Nanobody substitutions against bacterial inosine-5'-monophosphate dehydrogenase

The nanobody covered a surface of bacterial inosine-5'-monophosphate dehydrogenase formed by the first helix and loop of the chain shown, the end of a neighbouring helix, and a later helical stretch bearing charged and hydrophobic side chains.

Target: MKVKDFMTTNVAYVTPNTPVVEIAKIMKDKNVGSVPVLDGDKVVGIVTDRDIVLRDIAFGKNPNEVLAKDVMTVGVTTANPNMDIHDAARIMAEKQVRRLPVVENGRLVGMLAIGDIAVESKLADDAGEALSDISKPTHILYY

Starting binder: DVQLVESGGGLVQPGGSLRLSCAASESLANLGALAWYRQGPGEQRELVAVIVRSDSTIYADSVKGRFTISRDNAKNMVYLLMSNLRPEDTAVYYCNRGSRPPWGQGTQVTVSS

The two are predicted to dock like this:
């Protein structure tokens, strides 16, 4: 099975100039901990709830004025839609991420979440391993 | 967020059939994996069936050959057709997009003579 079989399409995203308050509303409304940042068609970063806490709130900055580009994580690891789903699960484990942007020809085409791959018993073993690594007290979840 | 509402449960006799339905609040075409789970009395929730975007299906061994998962993207519906039901199929059945909280209220299936 491939990433495209398990990914969500029509993904909510923001631009580099989107205020943090609007990103937080998306996180609440979609029940997600991270939101990709697109400049045109290209993924340029991802904003996590952790990014907002550490880079906006902890500094006492106004979320109406702080922008996605000011808090986002850059150098985002992505998957492609034709990638084998077990390879994507391995990437998520190695990179310590629960959500993986899916990119084809430089454009965001979907989002893969760790919960999406846990539904298949074979994939549940891979997802269980990734969740175990992420849950360790010394590990930092990047997104 | 996507809401998934289960229905179609009821009381059936052993060997009977039942079709469960799951109505989605957003287009199923945008979702990847869709699944049915069940939770029996005093038991943990267990995966029953999965359908993915390509319409490939996966079944728990305990239901393979008896249950059929399907979807209708035009109606935004996921179905679980249960045949040759047994008392051990008695459970609350849940529809979910993967294994993601929150869970719906589910629909009760009771198989009893």
């Amino acid at each position: 099975m491939k990433v495209k079989d398990f990914m969500t399409t029509n993904v909510a995203y923001v631009t580099p100039n989107t205020p943090v308050v609007e990103i937080a509303k998306i996180m609440k409304d979609k029940n997600v901990g991270s939101v990709p940042v697109l400049d045109g068609d290209k993924v340029v970063g991802i904003v996590t709830d952790r990014d907002i806490v550490l880079r906006d709130i902890a500094f006492g900055k106004n979320p109406n004025e702080v922008l996605a580009k000011d808090v986002m994580t850059v150098g985002v690891t992505t998957a492609n839609p034709n990638m084998d789903i077990h390879d994507a699960a391995r990437i998520m484990a190695e990179k310590q991420v629960r959500r993986l942007p899916v990119v084809e020809n430089g454009r965001l085409v979907g989002m893969l979440a760790i919960g999406d791959i846990a539904v298949e018993s074979k994939l549940a073993d891979d997802a269980g391993e990734a969740l175990s690594d992420i849950s360790k007290p010394t590990h930092i979840l990047y997104y | 967020d996507v809401q998934l509402v289960e229905s179609g449960g009821g009381l059936v006799q052993p060997g009977g059939s039942l079709r469960l339905s799951c109505a989605a609040s957003e287009s199923l075409a945008n979702l990847g994996a869709l699944a049915w789970y069940r939770q029996g009395p005093g038991e943990q929730r267990e995966l029953v069936a999965v359908i993915v975007r390509s319409d490939s299906t996966i079944y728990a061994d305990s239901v393979k050959g008896r249950f059929t998962i399907s979807r209708d993207n035009a109606k935004n519906m996921v179905y679980l057709l249960m045949s040759n039901l047994r008392p051990e199929d008695t459970a609350v059945y849940y529809c979910n997009r993967g294994s993601r909280p929150p869970w719906g209220q589910g629909t009760q299936v009771t198989v009893s003579s």

All structures and outcomes came from computation, not from an assay. Each mutant was compared with its parent, the best design at that point. Substitutions were all in the binder, and numbering is sequential along each chain rather than by an antibody scheme.

1. R53S and S99R. R53 in CDR2 hydrogen-bonded to the backbone of target K4, D5 and M7 and rested against D5; S99 in CDR3 shared a backbone hydrogen bond with target G115. The binder bearing both was predicted to underperform the parent. R99 added contact with target A118, but S53 lost the M7 bond and D5 packing, perhaps for lack of reach.

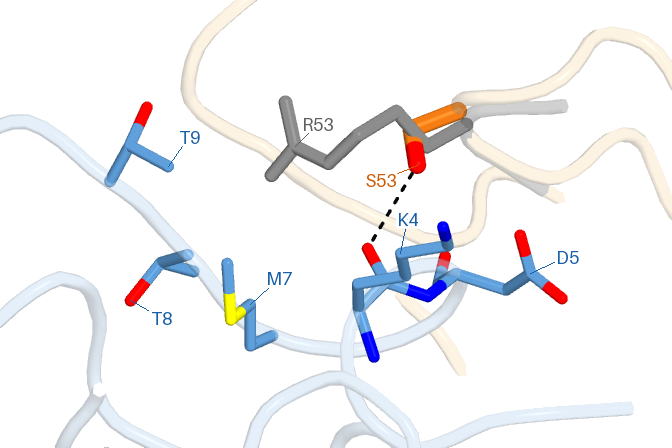
R53S beside target K4, D5 and M7, with the old side chain gray, the new one orange and target residues blue. Dashes in these pictures mark polar contacts in a single prediction; the text follows the consensus of the predictions, so the two can differ.

2. G32N and P102S. G32 in CDR1 made a backbone hydrogen bond with target M7, while P102 only grazed target N31. With these substitutions, the predicted grip was far worse. The model could not place the binder reliably, so crowding at position 32 was only a possible explanation.

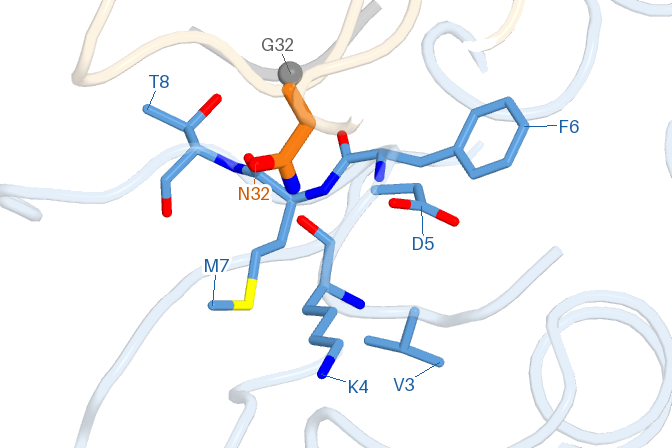
G32N overlaid on the parent's pose, near target F6, M7 and T8.

3. S99E and P101R. S99 bonded to target G115 through its backbone, and P101 brushed target N31. Our calculations indicated that the pair favored complex formation, and this mutant became the parent. E99 kept the backbone bond and added a salt bridge to target K122, a plausible source of the gain, since R101 still made little contact. Binder D1 also settled against target K30 and N31.

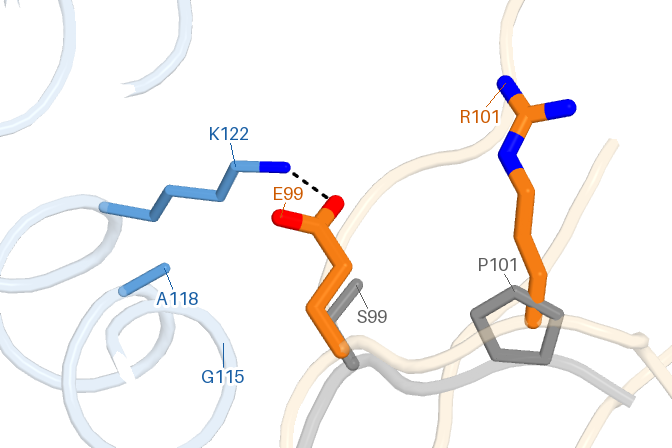
S99E and P101R with target G115, A118 and K122.

4. A33R and G98Y. A33 lay against target F6; G98 skimmed target G115, D116 and V119. Predicted binding went sharply downward. Both larger residues made new contacts around target G115, but binder L47 and I58 left target L123, and binder R100 came near the like-charged target R98. The added bulk may have shifted the binder.

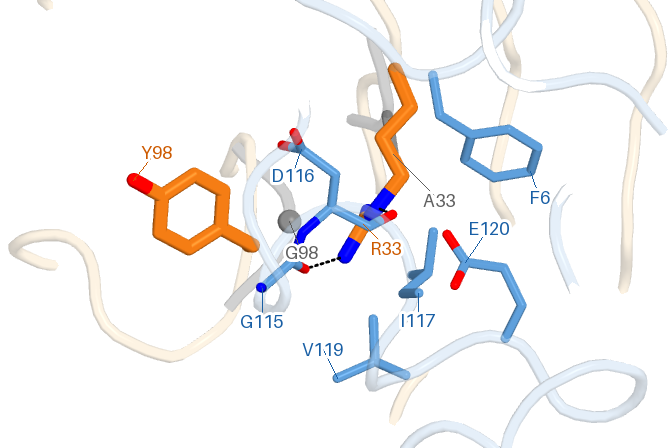
A33R and G98Y with target F6, G115, D116 and V119.

5. V52I and I58K. In CDR2, V52 contacted target M1, D5 and F6, and I58 contacted target M1, E120 and L123. The resulting binder outperformed the parent in the predictions and replaced it. I52 kept the same partners, while K58 retained L123 and formed a salt bridge with E120. Fuller packing, charge pairing or both may have outweighed a lost hydrogen bond from binder S54 to target D5.

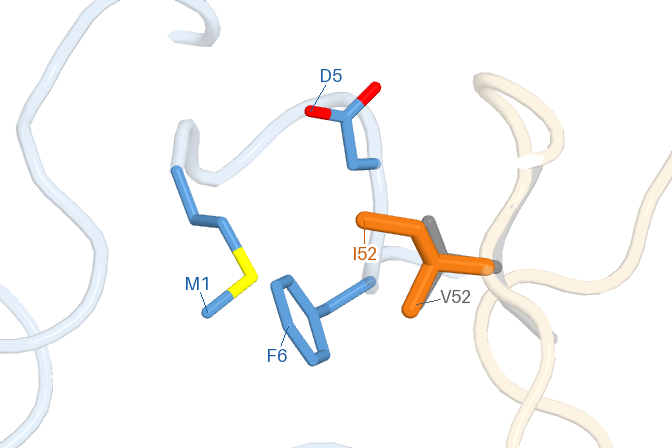
V52I with target M1, D5 and F6.

6. E26Q and R100I. E26 had no lasting target contact, whereas R100 formed a salt bridge with target D116. With both changes, the modelled binder gripped worse. Q26 stayed off the target and I100 merely grazed target N31, making the lost charge pair the likelier cause.

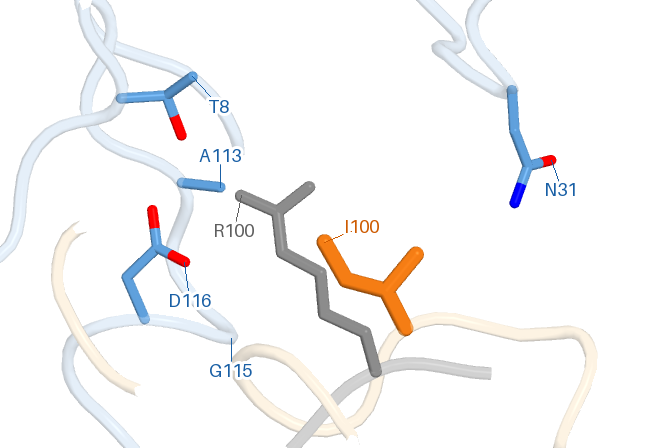
R100I with target N31, G115 and D116.

7. G98R and E99D. G98 lightly touched target G115, D116 and V119; E99 engaged target G115, A118 and K122. Calculations indicated that the changes strongly disfavored complex formation. Binder R98 paired with target D116 in place of binder R100, but sat near target R99, a likely source of repulsion. D99 kept the K122 bridge without the G115 bond or A118 contact.

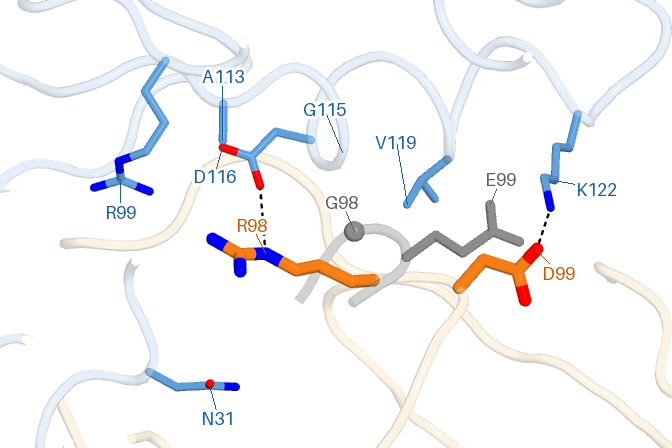
G98R and E99D with target R99, D116 and K122.

8. S54K and K58H. S54 scarcely reached target D5, while K58 bridged to target E120 and leaned on L123. The direction of predicted binding was steeply downward. K54 placed a positive charge near target K4, and H58 touched E120 without a salt bridge. Added repulsion and lost attraction probably combined.

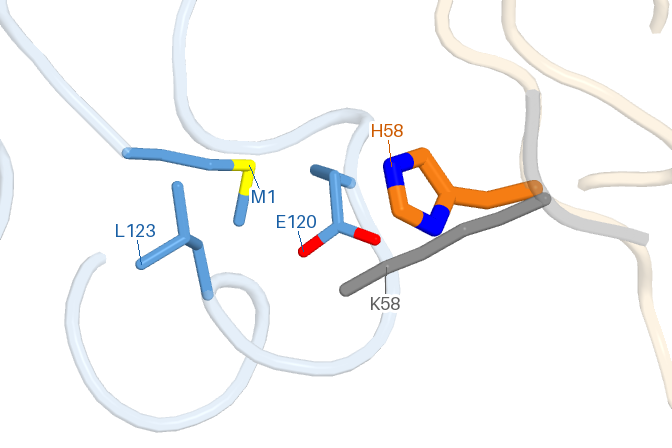
K58H with target M1, E120 and L123.

9. A35D and R97K. A35 brushed target V119, and R97 hydrogen-bonded to target T8. This mutant was predicted to underperform the parent. K97 kept that bond and gained a salt bridge to target D116, but D35 pressed against V119, and binder E99 lost target G115 and A118. Putting a carboxylate against a hydrophobic side chain may have cost more than the bridge returned.

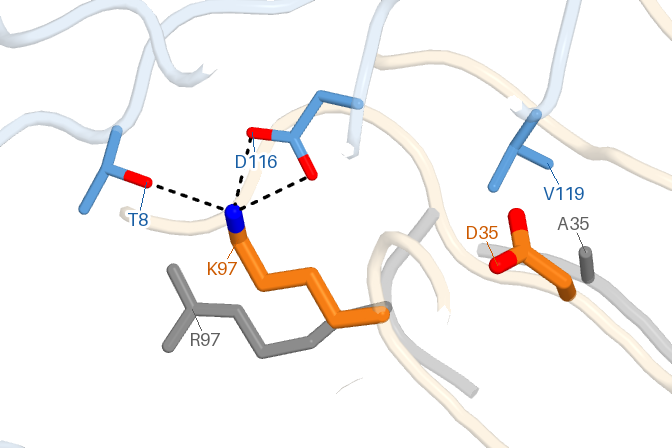
A35D and R97K with target T8, D116 and V119.

10. A29L and G32A. Both CDR1 residues made only glancing contacts, A29 with target T9 and G32 with target D5, F6 and M7. With the pair, the computed grip was much worse. No dependable binding arrangement emerged. Position 32 may have needed glycine's small size or backbone freedom, though L29 could also have contributed.

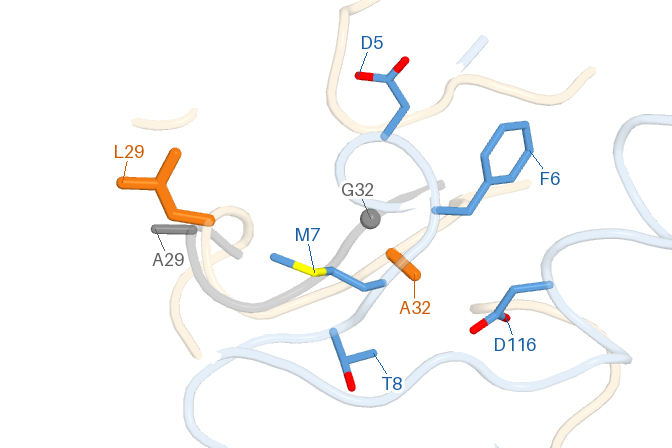
A29L and G32A with target F6, M7 and T8.

11. K58L and P102Q. K58 paired with target E120 and contacted L123; P102 skimmed target N31. Our calculations indicated that these substitutions disfavored the complex. L58 lay against target M1 and E120, and Q102 had no persistent contact. Hydrophobic packing apparently did not replace the salt bridge.

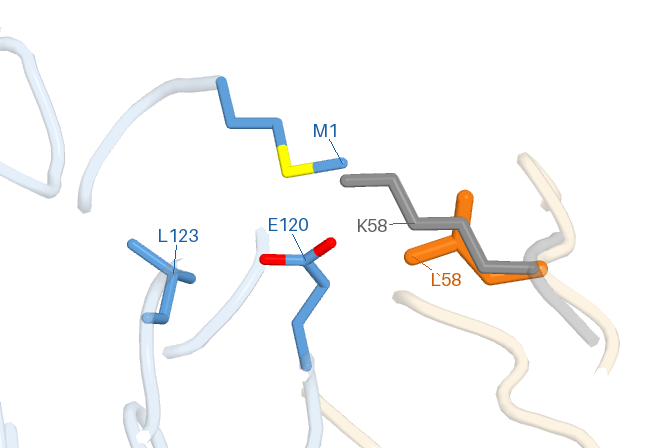
K58L with target M1, E120 and L123.

12. I52V and E99D. I52 rested on target M1, D5 and F6, and E99 engaged target G115, A118 and K122. Predicted binding moved downward. V52 kept its partners and D99 kept both polar interactions, but the A118 contact disappeared. Each side chain was one carbon smaller, which may have loosened the fit.

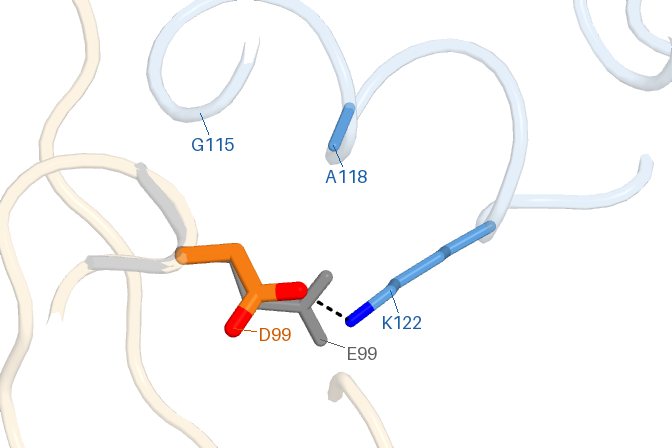
E99D with target G115, A118 and K122.

13. I52L and R100I. I52 covered target M1, D5 and F6, while R100 paired with target D116. The binder bearing both fell far short of the parent in the predictions. L52 kept the same partners, and I100 traded the salt bridge for contact with target G115 and L131. The drop exceeded that of mutant 6, which shared R100I, suggesting that leucine fitted less well, although its contacts did not show why.

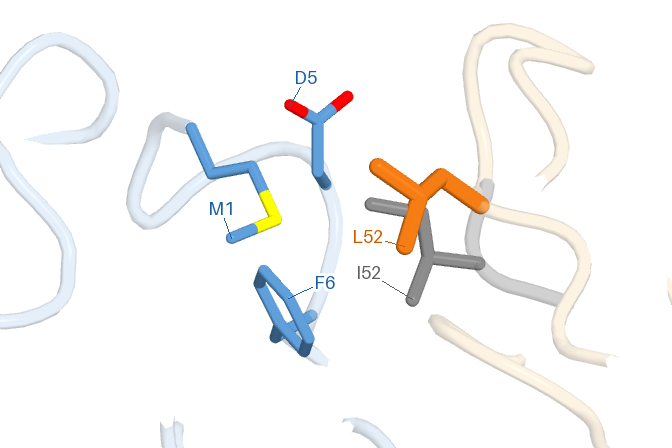
I52L with target M1, D5 and F6.

14. A33P and V50R. A33 touched target F6, and V50 touched target V119. With these substitutions, the binder was predicted to grip better and became the parent. P33 spanned target F6, D116 and V119, while R50 kept V119 and added a salt bridge to target E120. Proline's compact ring may have filled space and steadied the loop, with arginine complementing the nearby acid.

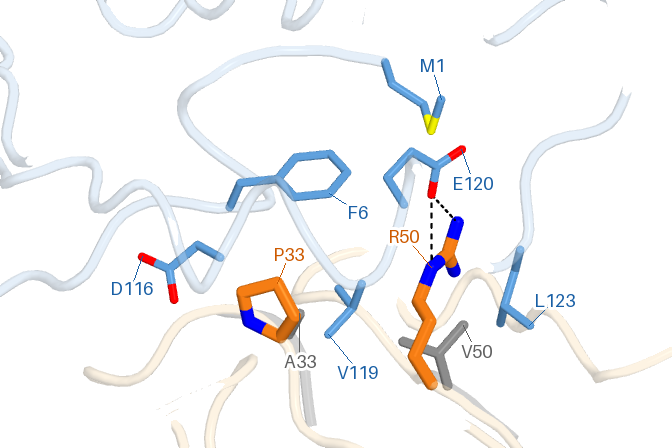
A33P and V50R with target F6, D116, V119 and E120.

15. N30K and G32E. N30 hydrogen-bonded to target T9 through backbone and side chain and lay against N10; G32 grazed target F6, M7 and T8. Calculations indicated that complex formation was strongly disfavored. The binder's placement was too uncertain to assign contacts, but the result again suggested little tolerance for a side chain at position 32.

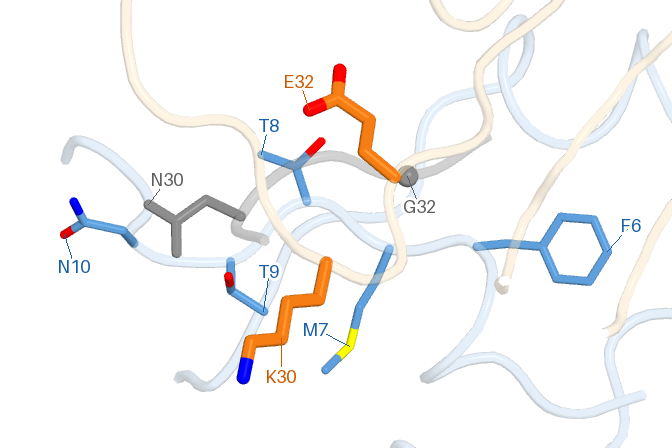
N30K and G32E overlaid on the parent's pose, near target M7, T9 and N10.

16. N30D and R50V. N30 held target T9 and N10, and R50 engaged target V119 and E120. Predicted binding showed no clear direction, so the parent was retained. D30 preserved asparagine's contacts, while V50 lost the salt bridge but touched V119 and target L123. This hinted that P33 mattered more in mutant 14, unless D30 had offset a loss here.

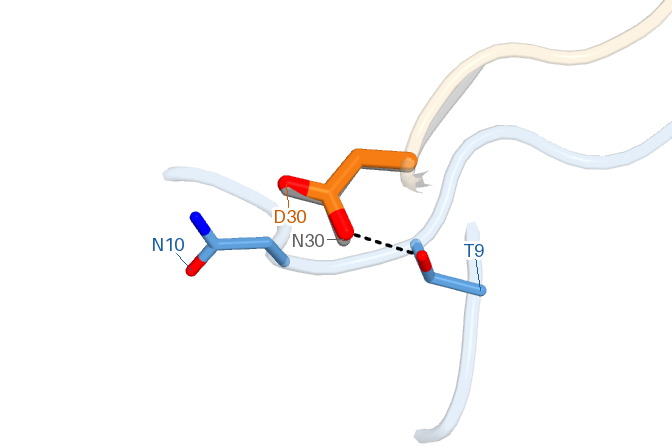
N30D with target T9 and N10.

17. N30L and R100S. N30 hydrogen-bonded to target T9, and R100 bridged to target D116. The binder bearing these was predicted to underperform the parent by a wide margin. L30 bonded to T9 only through its backbone, S100 just brushed target N31, and binder R101 lost its bond to N31. Removing polar anchors from both loops probably explained the decline.

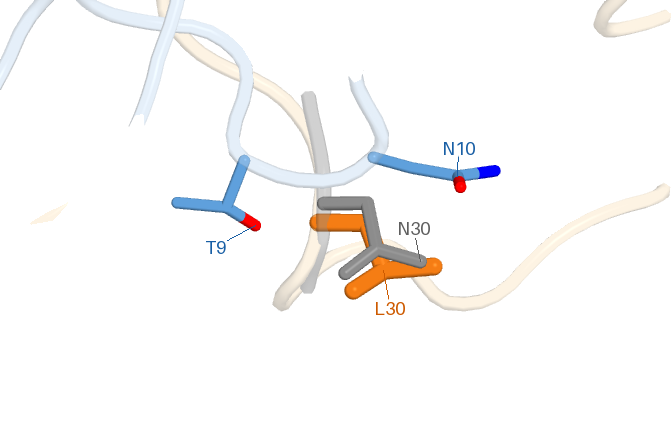
N30L with target T9 and N10.

18. P33A and R53G. P33 sat against target F6, D116 and V119, and R53 held the backbone of target K4, D5 and M7. With both replaced, the expected grip was far worse. The model found no trustworthy arrangement. Lost contacts and more flexible loops were plausible causes that could not be separated.

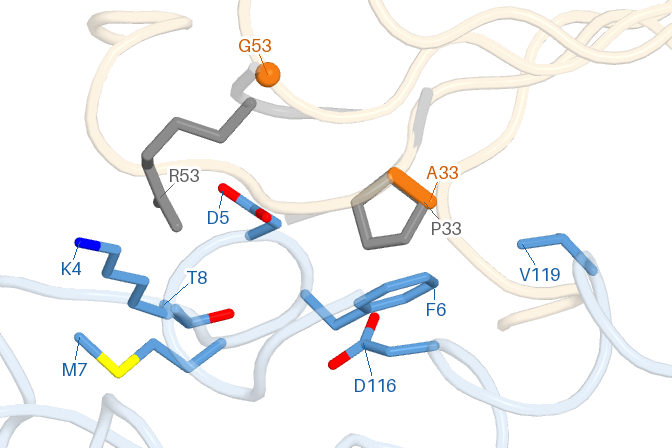
P33A and R53G overlaid on the parent's pose, near target K4, D5, F6, M7 and V119.

The best design was mutant 14, which carried A33P, V50R, V52I, I58K, S99E and P101R. It was predicted to bind far better than the starting nanobody, with a confidently modelled interface.

Final binder: DVQLVESGGGLVQPGGSLRLSCAASESLANLGPLAWYRQGPGEQRELVARIIRSDSTKYADSVKGRFTISRDNAKNMVYLLMSNLRPEDTAVYYCNRGERRPWGQGTQVTVSS

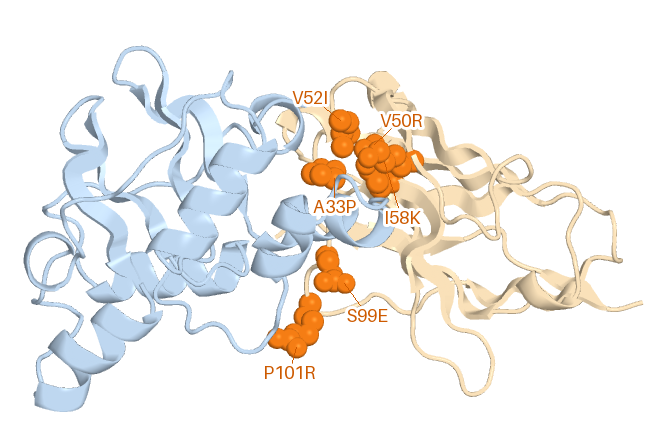
The whole final complex, with the target pale blue, the binder pale orange and side chains that differ from the start as orange spheres.

Along the target's first helix and loop, the predictions favored hydrogen bonding and a close fit: asparagine or aspartate at binder position 30 against target T9, glycine at 32, isoleucine at 52 against target D5 and F6, and arginine at 53 reaching the target backbone. A compact proline at 33 suited the space between target F6 and V119.

Along the later helical stretch, they favored complementary charges: binder K58 with target E120, binder E99 with target K122, and binder R100 with target D116. Position 50 appeared to accept arginine or valine against target V119.

Predicted binding suffered in mutants that removed the charges at 58 or 100, shortened 53 or E99, replaced glycine at 32 or 98, put arginine at 33, or placed an acid against target V119 or a lysine beside target K4. Because substitutions came in pairs, these single-position preferences remained inferences.